The target is a bacterial PBP domain-containing protein. Its binding site is a mostly helical stretch, flanked by loops, that mixes hydrophobic side chains with polar and positively charged ones. The binder is an 88-residue minibinder.

Target sequence: MKSIIATLFFIFFYTGSAVASEYIIIANESVQGDAISNNDAAQIFIGKKRAWENGDTIVPVTLTNGTTHENFLKEVVNKSPLQFKTYWKNVVFTGKGQALKNFDSESDLVSFVVNTKGAIGYISSNTQCSGAKILTIR

Starting binder sequence: SELEEIAFELLKEVREKFSDYSEDELDDVSELIRNFVGGGDGLITEEKAEEILREVKESIKDKSLEEVVDELYNKRQEYIREKAEEEQ

In silico complex, binder last:
Amino acid sequence: MKSIIATLFFIFFYTGSAVASEYIIIANESVQGDAISNNDAAQIFIGKKRAWENGDTIVPVTLTNGTTHENFLKEVVNKSPLQFKTYWKNVVFTGKGQALKNFDSESDLVSFVVNTKGAIGYISSNTQCSGAKILTIR
Amino acid sequence: SELEEIAFELLKEVREKFSDYSEDELDDVSELIRNFVGGGDGLITEEKAEEILREVKESIKDKSLEEVVDELYNKRQEYIREKAEEEQ
Repeated sequence: MKSIIATLFFIFFYTGSAVASEYIIIANESVQGDAISNNDAAQIFIGKKRAWENGDTIVPVTLTNGTTHENFLKEVVNKSPLQFKTYWKNVVFTGKGQALKNFDSESDLVSFVVNTKGAIGYISSNTQCSGAKILTIR
Repeated sequence: SELEEIAFELLKEVREKFSDYSEDELDDVSELIRNFVGGGDGLITEEKAEEILREVKESIKDKSLEEVVDELYNKRQEYIREKAEEEQ
């Protein structure tokens, strides 16, 4: 009796165990600080936050596809890849903003972030980001 | 109007073919289609908008929803770019 209850409880705990994030947020070294709230990251990637605290222009960049792209959008922006693509196309259609630059490869995204003041993007947690700083979500 | 009619027909086909997508996803695509009728920022003519919607409708059987979204957007942007180049 008690062992059966313990087994079911262990299964629930095991399935609810935290999984390490599959992505990291990276930014140009010009970006102040080393942390970002989930809300600020979301607002940046939907075009509603356009300047850093010091007044520098935010330059958000995305991946084109892949699991890292899907996970970032789901967890941070709360949008599927199709929703995100369609959202931005509607923003452009109505003159409310410009499309975000995107990259097929994580290395190209990293290179862009390293070389662009105010840039912010995301990559797999397994990818090297030499030259860019990591922003921790808090 | 002819533009409103083709937009409605395309909306119907999108919702029928892609009924396994979430309502939120289909609503976003529907907004994109409706923006052709609403004039958006006024950068394309009603004649061109109607042409684009008819072309997408004629080829929808062979496309994914993502391809439908891409075609709608890219055809509009191509027209705008070409018009801007001709006026220079």

All structures, contacts and binding effects described here are computed predictions rather than measurements.

The site runs from Ser80 to Ala99 of the target, and the starting binder meets it mainly through helices 2 and 4. Binder residues Tyr21, Leu65 and Val69 rest against target Leu82, while Leu32, Asn35, Phe36 and Arg76 gather around target Phe93. The binder's Glu66 and Asp70 form salt bridges with target Lys85, and its Glu25 and Asn35 hydrogen-bond to target Ser80 and Asn90, respectively. Each variant is compared with the parent, the best design up to that point.

With phenylalanine in place of Leu10, in binder helix 1, the modelled interaction gets much stronger. Neither side chain keeps contact with the target, but the interface shifts elsewhere. Binder Asp28 trades its contacts with target Thr86 and Asn90 for a hydrogen bond to Gln83, and binder Glu31 leaves Asn90. The binder's Leu32 now reaches target Thr86, and its Asp70 gains a salt bridge with target Lys89. The larger ring may act indirectly, by adjusting how the binder's helices sit together. This variant becomes the parent.

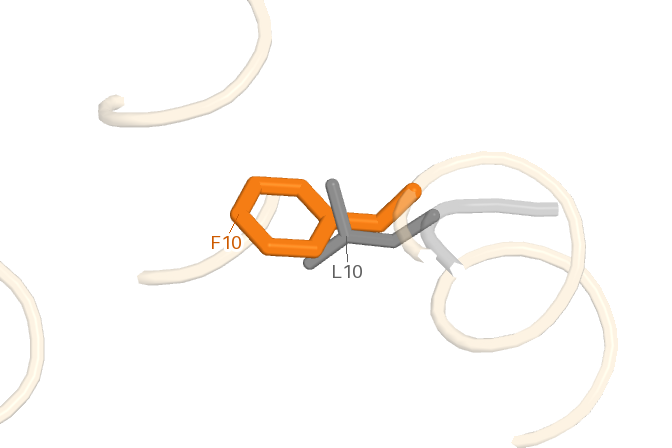
Phenylalanine in place of Leu10, with the old side chain gray and the new one orange; target residues, blue in these close-ups, are too distant to appear here. Each close-up shows one of several predicted models, with close polar atoms joined by dashes; the description keeps to bonds found in a majority of the models.

Tyrosine in place of Phe18, also in helix 1, is predicted to strengthen binding. The edit adds a hydroxyl to a ring that has no lasting contact with the target before or after, so the contacts do not explain the gain. Tyr18 is carried forward.

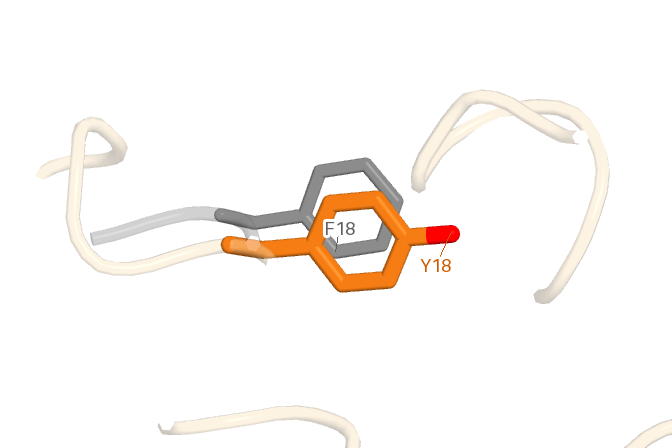
Tyrosine in place of Phe18, with no target residue near enough to draw.

Asparagine in place of Asp24 in helix 2, together with methionine in place of Tyr73 in helix 4, is predicted to weaken binding sharply. In the parent, Asp24 only grazes target Gln83, whereas Tyr73 lies against target Lys89, Val92 and Phe93. The variant cannot be placed reliably on the target. A flexible methionine may cover that patch less well than a broad ring, but the effects of the two edits cannot be separated.

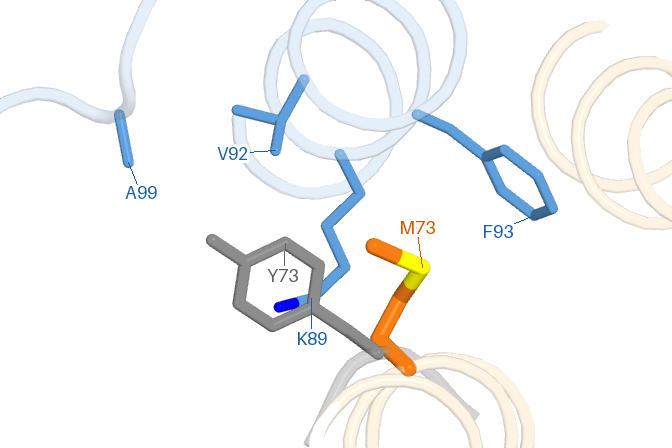
Methionine in place of Tyr73, beside target Lys89, Val92, Phe93 and Ala99.

When the binder takes leucine in place of Ser30 in helix 2 and aspartate in place of Asn74 in helix 4, the modelled interaction gets stronger. Neither position holds a contact with the target in either form, and binder Val69 loses its packing against target Lys89. Leucine's preference for helices, or added negative charge facing a site with lysines, could help, though neither edit can be credited alone. Both join the parent, which now carries Phe10, Tyr18, Leu30 and Asp74.

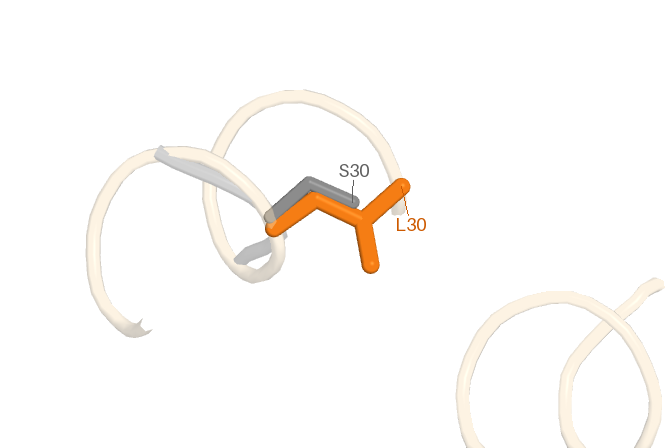
Leucine in place of Ser30, with no target residue within drawing range.

Glycine in place of Phe36, in helix 2, makes the modelled interaction much weaker. The binder's ring packs against target Phe93, which glycine scarcely reaches, and the return of the contact between binder Val69 and target Lys89 does not compensate. The likely cost is the lost aromatic packing, perhaps compounded by glycine's tendency to loosen a helix.

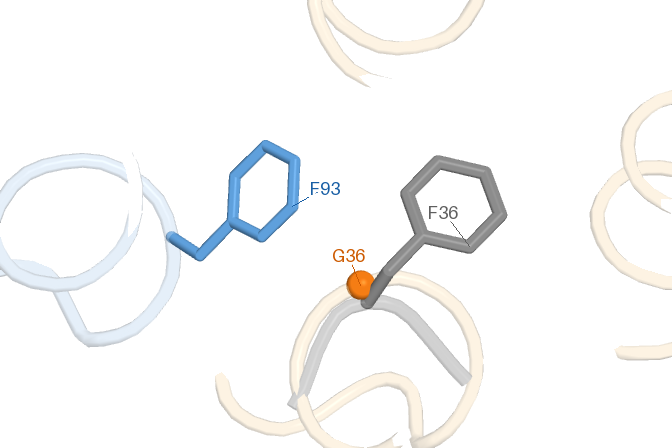
Glycine in place of Phe36, next to target Phe93.

Tryptophan in place of Leu72, in helix 4, is predicted to weaken binding greatly. The leucine only brushes target Phe93, and with tryptophan the model finds no dependable arrangement of the complex. The bulky indole may crowd neighbouring binder side chains, so a light contact need not mean spare room.

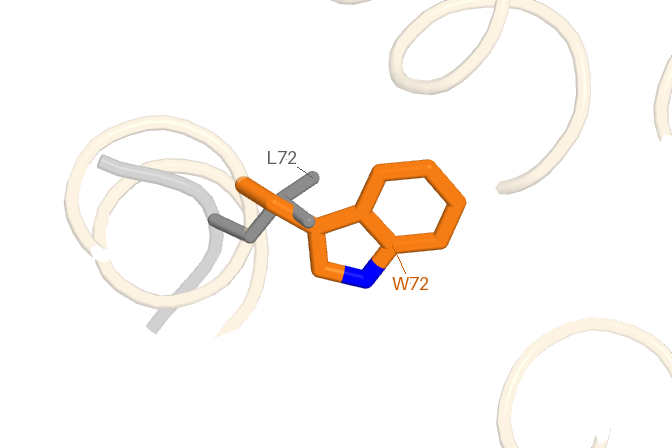
Tryptophan in place of Leu72, shown without target residues because none is close enough.

Glutamate in place of Asp41, in a binder loop, leaves predicted binding about the same. Aspartate makes glancing contact with target Val92, Phe93 and Gly95, while the longer glutamate keeps the charge but has no persistent contact. These fringe contacts appear to contribute little, and the parent keeps Asp41.

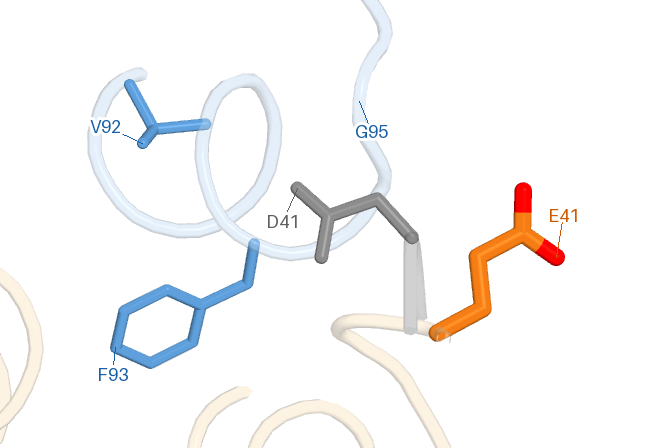
Glutamate in place of Asp41, near target Val92, Phe93 and Gly95.

The modelled interaction gets far weaker with isoleucine in place of Leu32, in helix 2. Leucine sits at the centre of the interface, against target Thr86, Lys89, Asn90 and Phe93, and the isoleucine variant has no well-defined binding position. The two side chains are equal in size and similarly hydrophobic, but isoleucine branches closer to the backbone. This spot therefore seems to select for shape.

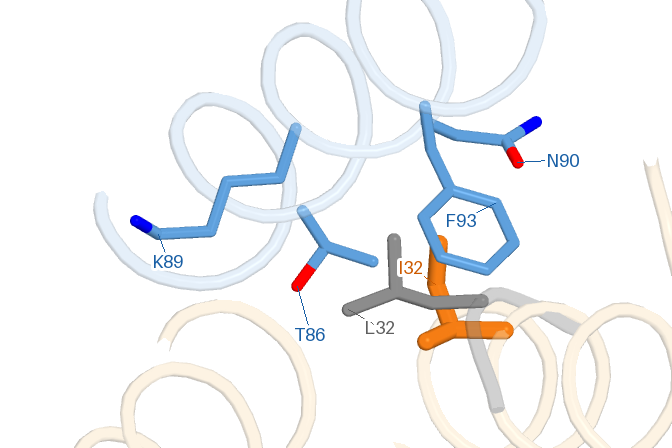
Isoleucine in place of Leu32, among target Thr86, Lys89, Asn90 and Phe93.

Tryptophan in place of Glu25, in helix 2, is predicted to weaken binding substantially. Glutamate hydrogen-bonds to target Ser80 and packs against Leu82 and Gln83. Tryptophan keeps that packing, but gives up Ser80 for packing and a hydrogen bond at target Thr86. Binder Glu66 regains its salt bridge with target Lys85, yet the binder's Tyr21, Asp28 and Leu32 lose contact with target Leu82, Gln83 and Asn90, respectively. The large ring seems to gain its new contacts at the expense of the surrounding fit.

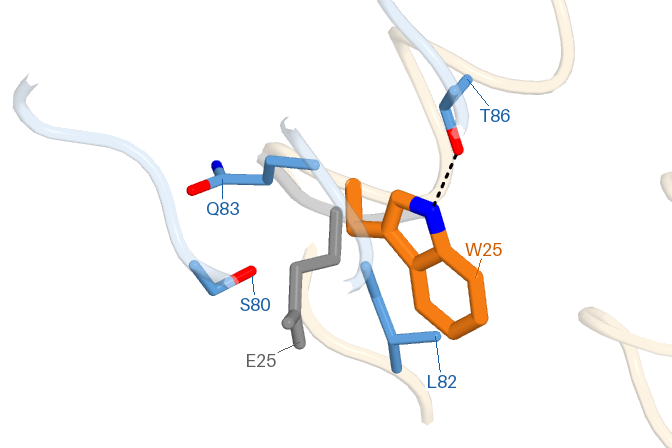
Tryptophan in place of Glu25, with target Ser80, Leu82, Gln83 and Thr86.

With aspartate in place of Asn35, in helix 2, the modelled interaction gets weaker. Both side chains hydrogen-bond to target Asn90 and pack against Thr94, and aspartate also packs against Asn90, so the contacts do not account for the loss. One possibility is that a charged group pays more than a neutral amide for shedding water beside these uncharged residues.

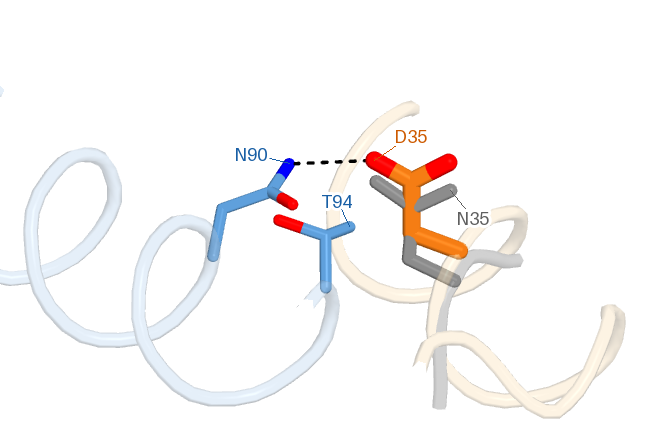
Aspartate in place of Asn35, facing target Asn90 and Thr94.

Glycine in place of Asn35 is predicted to weaken binding by a wide margin. The hydrogen bond to target Asn90 and the packing on Thr94 disappear, leaving a faint touch on Phe93. Binder Asp28 and Glu31 revert to their starting contacts, while binder Leu32 and Val69 let go of target Thr86 and Lys85, respectively. Together, the two substitutions suggest that position 35 needs a side chain able to reach target Asn90, preferably an uncharged one.

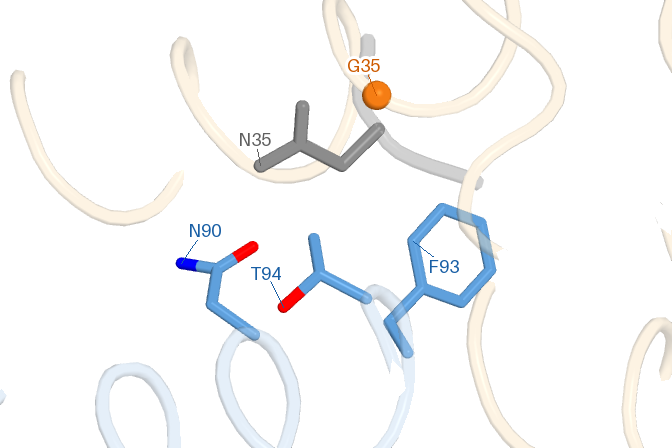
Glycine in place of Asn35, with target Asn90, Phe93 and Thr94.

Pairing isoleucine in place of Arg76 with glutamate in place of Gln77, both in helix 4, makes the modelled interaction far weaker. In the parent, Arg76 lies against target Phe93 and Gln77 just skims target Val92. The variant's placement is too uncertain to assign contacts. Arginine's long chain and flat, charged tip suit an aromatic partner in a way isoleucine may not, although the new acid at position 77 could also be responsible.

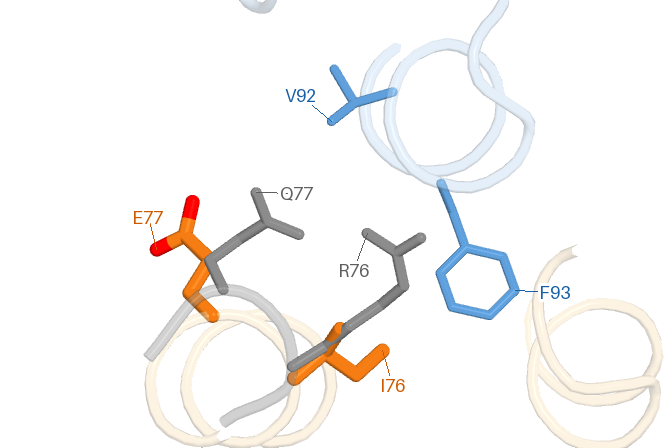
Isoleucine in place of Arg76 and glutamate in place of Gln77, near target Val92 and Phe93.

Predicted binding is essentially unchanged by asparagine in place of Gly40, in a binder loop. Either residue makes only marginal contact with target Phe93, and binder Val69 recovers its packing on target Lys89 without evident benefit. The loop appears to have room for a small polar side chain, but the edit is not retained.

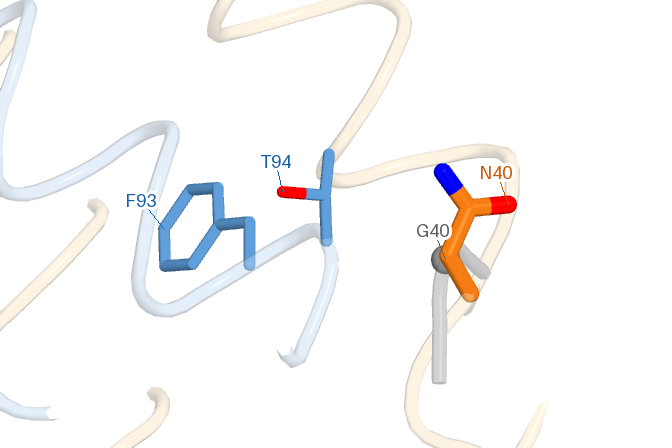
Asparagine in place of Gly40, near target Phe93 and Thr94.

Phenylalanine in place of Glu25 in helix 2, combined with glutamate in place of Arg76 in helix 4, is predicted to weaken binding severely. No trustworthy model of the complex emerges. Phenylalanine cannot reproduce the side-chain hydrogen bond from Glu25 to target Ser80, and glutamate puts a shorter, negative group where arginine met target Phe93. Either change could explain the result, which is consistent with the earlier variants at both positions.

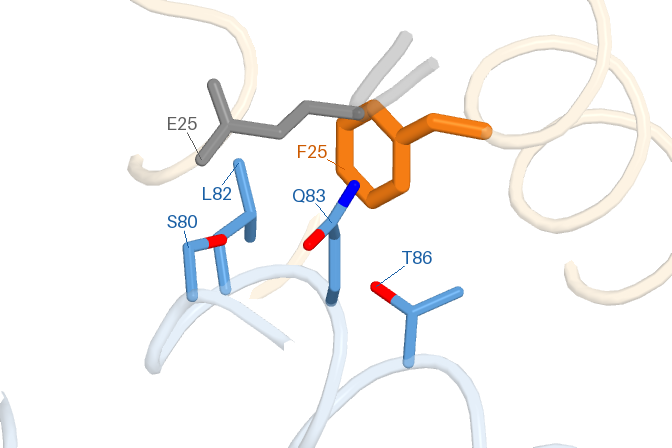
Phenylalanine in place of Glu25, with target Ser80, Leu82, Gln83 and Thr86.

With glutamate in place of Asp28 and alanine in place of Val29, both in helix 2, the modelled interaction gets much weaker. Position 28 exchanges its hydrogen bond to target Gln83 for packing on Thr86 and Tyr87. Position 29 no longer reaches target Leu82 and only grazes Thr86. Around target Lys85, binder Glu66 gains packing and a salt bridge, while binder Asp70 loses its packing and Val69 moves to target Thr86. Binder Leu32 also leaves target Asn90. Lengthening one side chain while shortening its neighbour may shift the binder's seating, but the share of each is unknown.

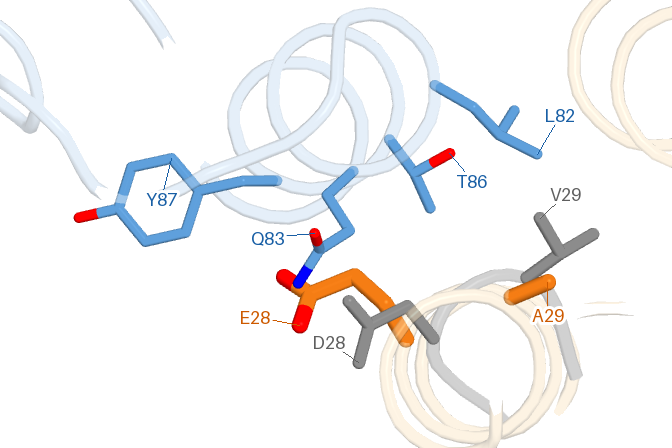
Glutamate in place of Asp28 and alanine in place of Val29, with target Leu82, Gln83, Thr86 and Tyr87.

Asparagine in place of Asp28, along with isoleucine in place of Val29, is predicted to weaken binding markedly. The parent's hydrogen bond to target Gln83 and packing on target Leu82 give way to a complex that the model cannot resolve with confidence. Both edits are conservative, one removing a charge and the other adding a carbon. This part of helix 2 seems closely fitted, although neither position is tested alone.

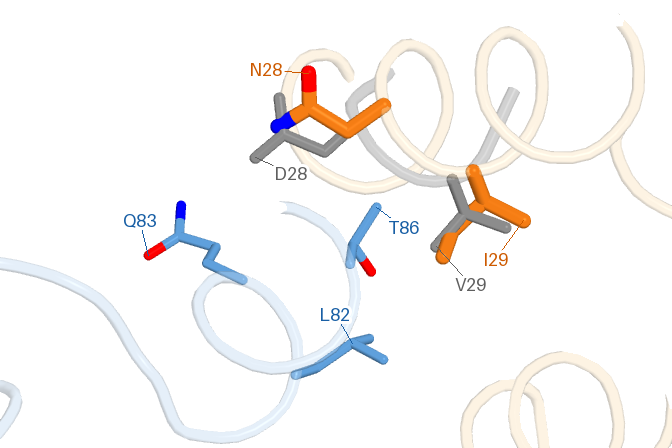
Asparagine in place of Asp28 and isoleucine in place of Val29, with target Leu82, Gln83 and Thr86.

Glutamate in place of Asp41 in the loop, with lysine in place of Glu66 in helix 4, makes the modelled interaction far weaker. In the parent, Asp41 lies at the fringe by target Val92, Phe93 and Gly95, and Glu66 packs against target Leu82. The variant has no reliable bound arrangement. Because Glu41 alone makes little difference, Lys66 is the likelier cause. It brings a positive charge near target Lys85, with which Glu66 pairs in several of the models.

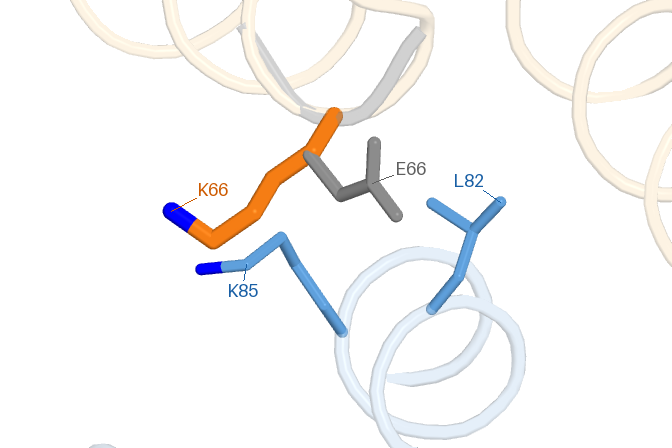
Lysine in place of Glu66, beside target Leu82 and Lys85.

The best design overall carries phenylalanine in place of Leu10, tyrosine in place of Phe18, leucine in place of Ser30 and aspartate in place of Asn74. Its interface is confidently modelled, and it is predicted to bind much more strongly than the starting design.

Final binder sequence: SELEEIAFEFLKEVREKYSDYSEDELDDVLELIRNFVGGGDGLITEEKAEEILREVKESIKDKSLEEVVDELYDKRQEYIREKAEEEQ

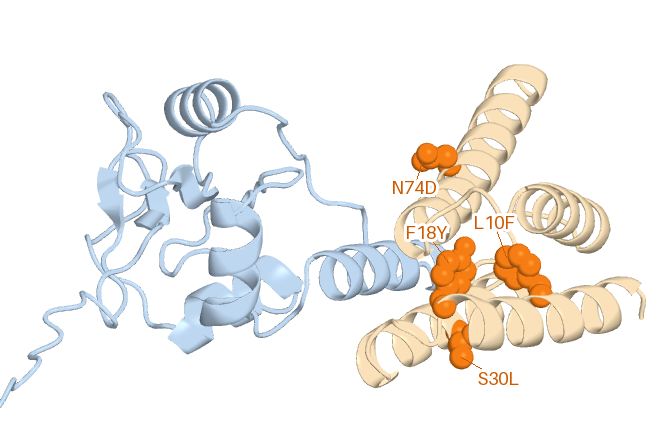
The final complex, with the target pale blue, the binder pale orange and the side chains that differ from the start as orange spheres.

The predictions favor a binder that covers target Phe93 and Leu82 with closely fitted side chains. Around Phe93, the clearest needs are leucine at binder position 32 and a large hydrophobic residue such as phenylalanine at 36. Tyr73 and Arg76 complete that patch, though the evidence for them comes from paired edits. Target Leu82 is covered by the binder's Tyr21, Glu25, Val29, Leu65 and Glu66, and Val69 packs against neighbouring target Lys85.

Among the polar contacts, the models favor glutamate at binder position 25 for target Ser80 and a neutral amide at 35 for target Asn90. Less directly, they support aspartate at 28 for target Gln83 and acidic residues at 66 and 70 near target Lys85 and Lys89. They argue against glycine at 35 or 36, aspartate at 35, isoleucine at 32, tryptophan at 25 or 72, and probably a positive charge at 66. Loop positions 40 and 41 tolerate the modest changes tried. The predicted gains all come from positions without steady target contact, so the favored approach is to preserve the contacting side chains and refine the helices that support them.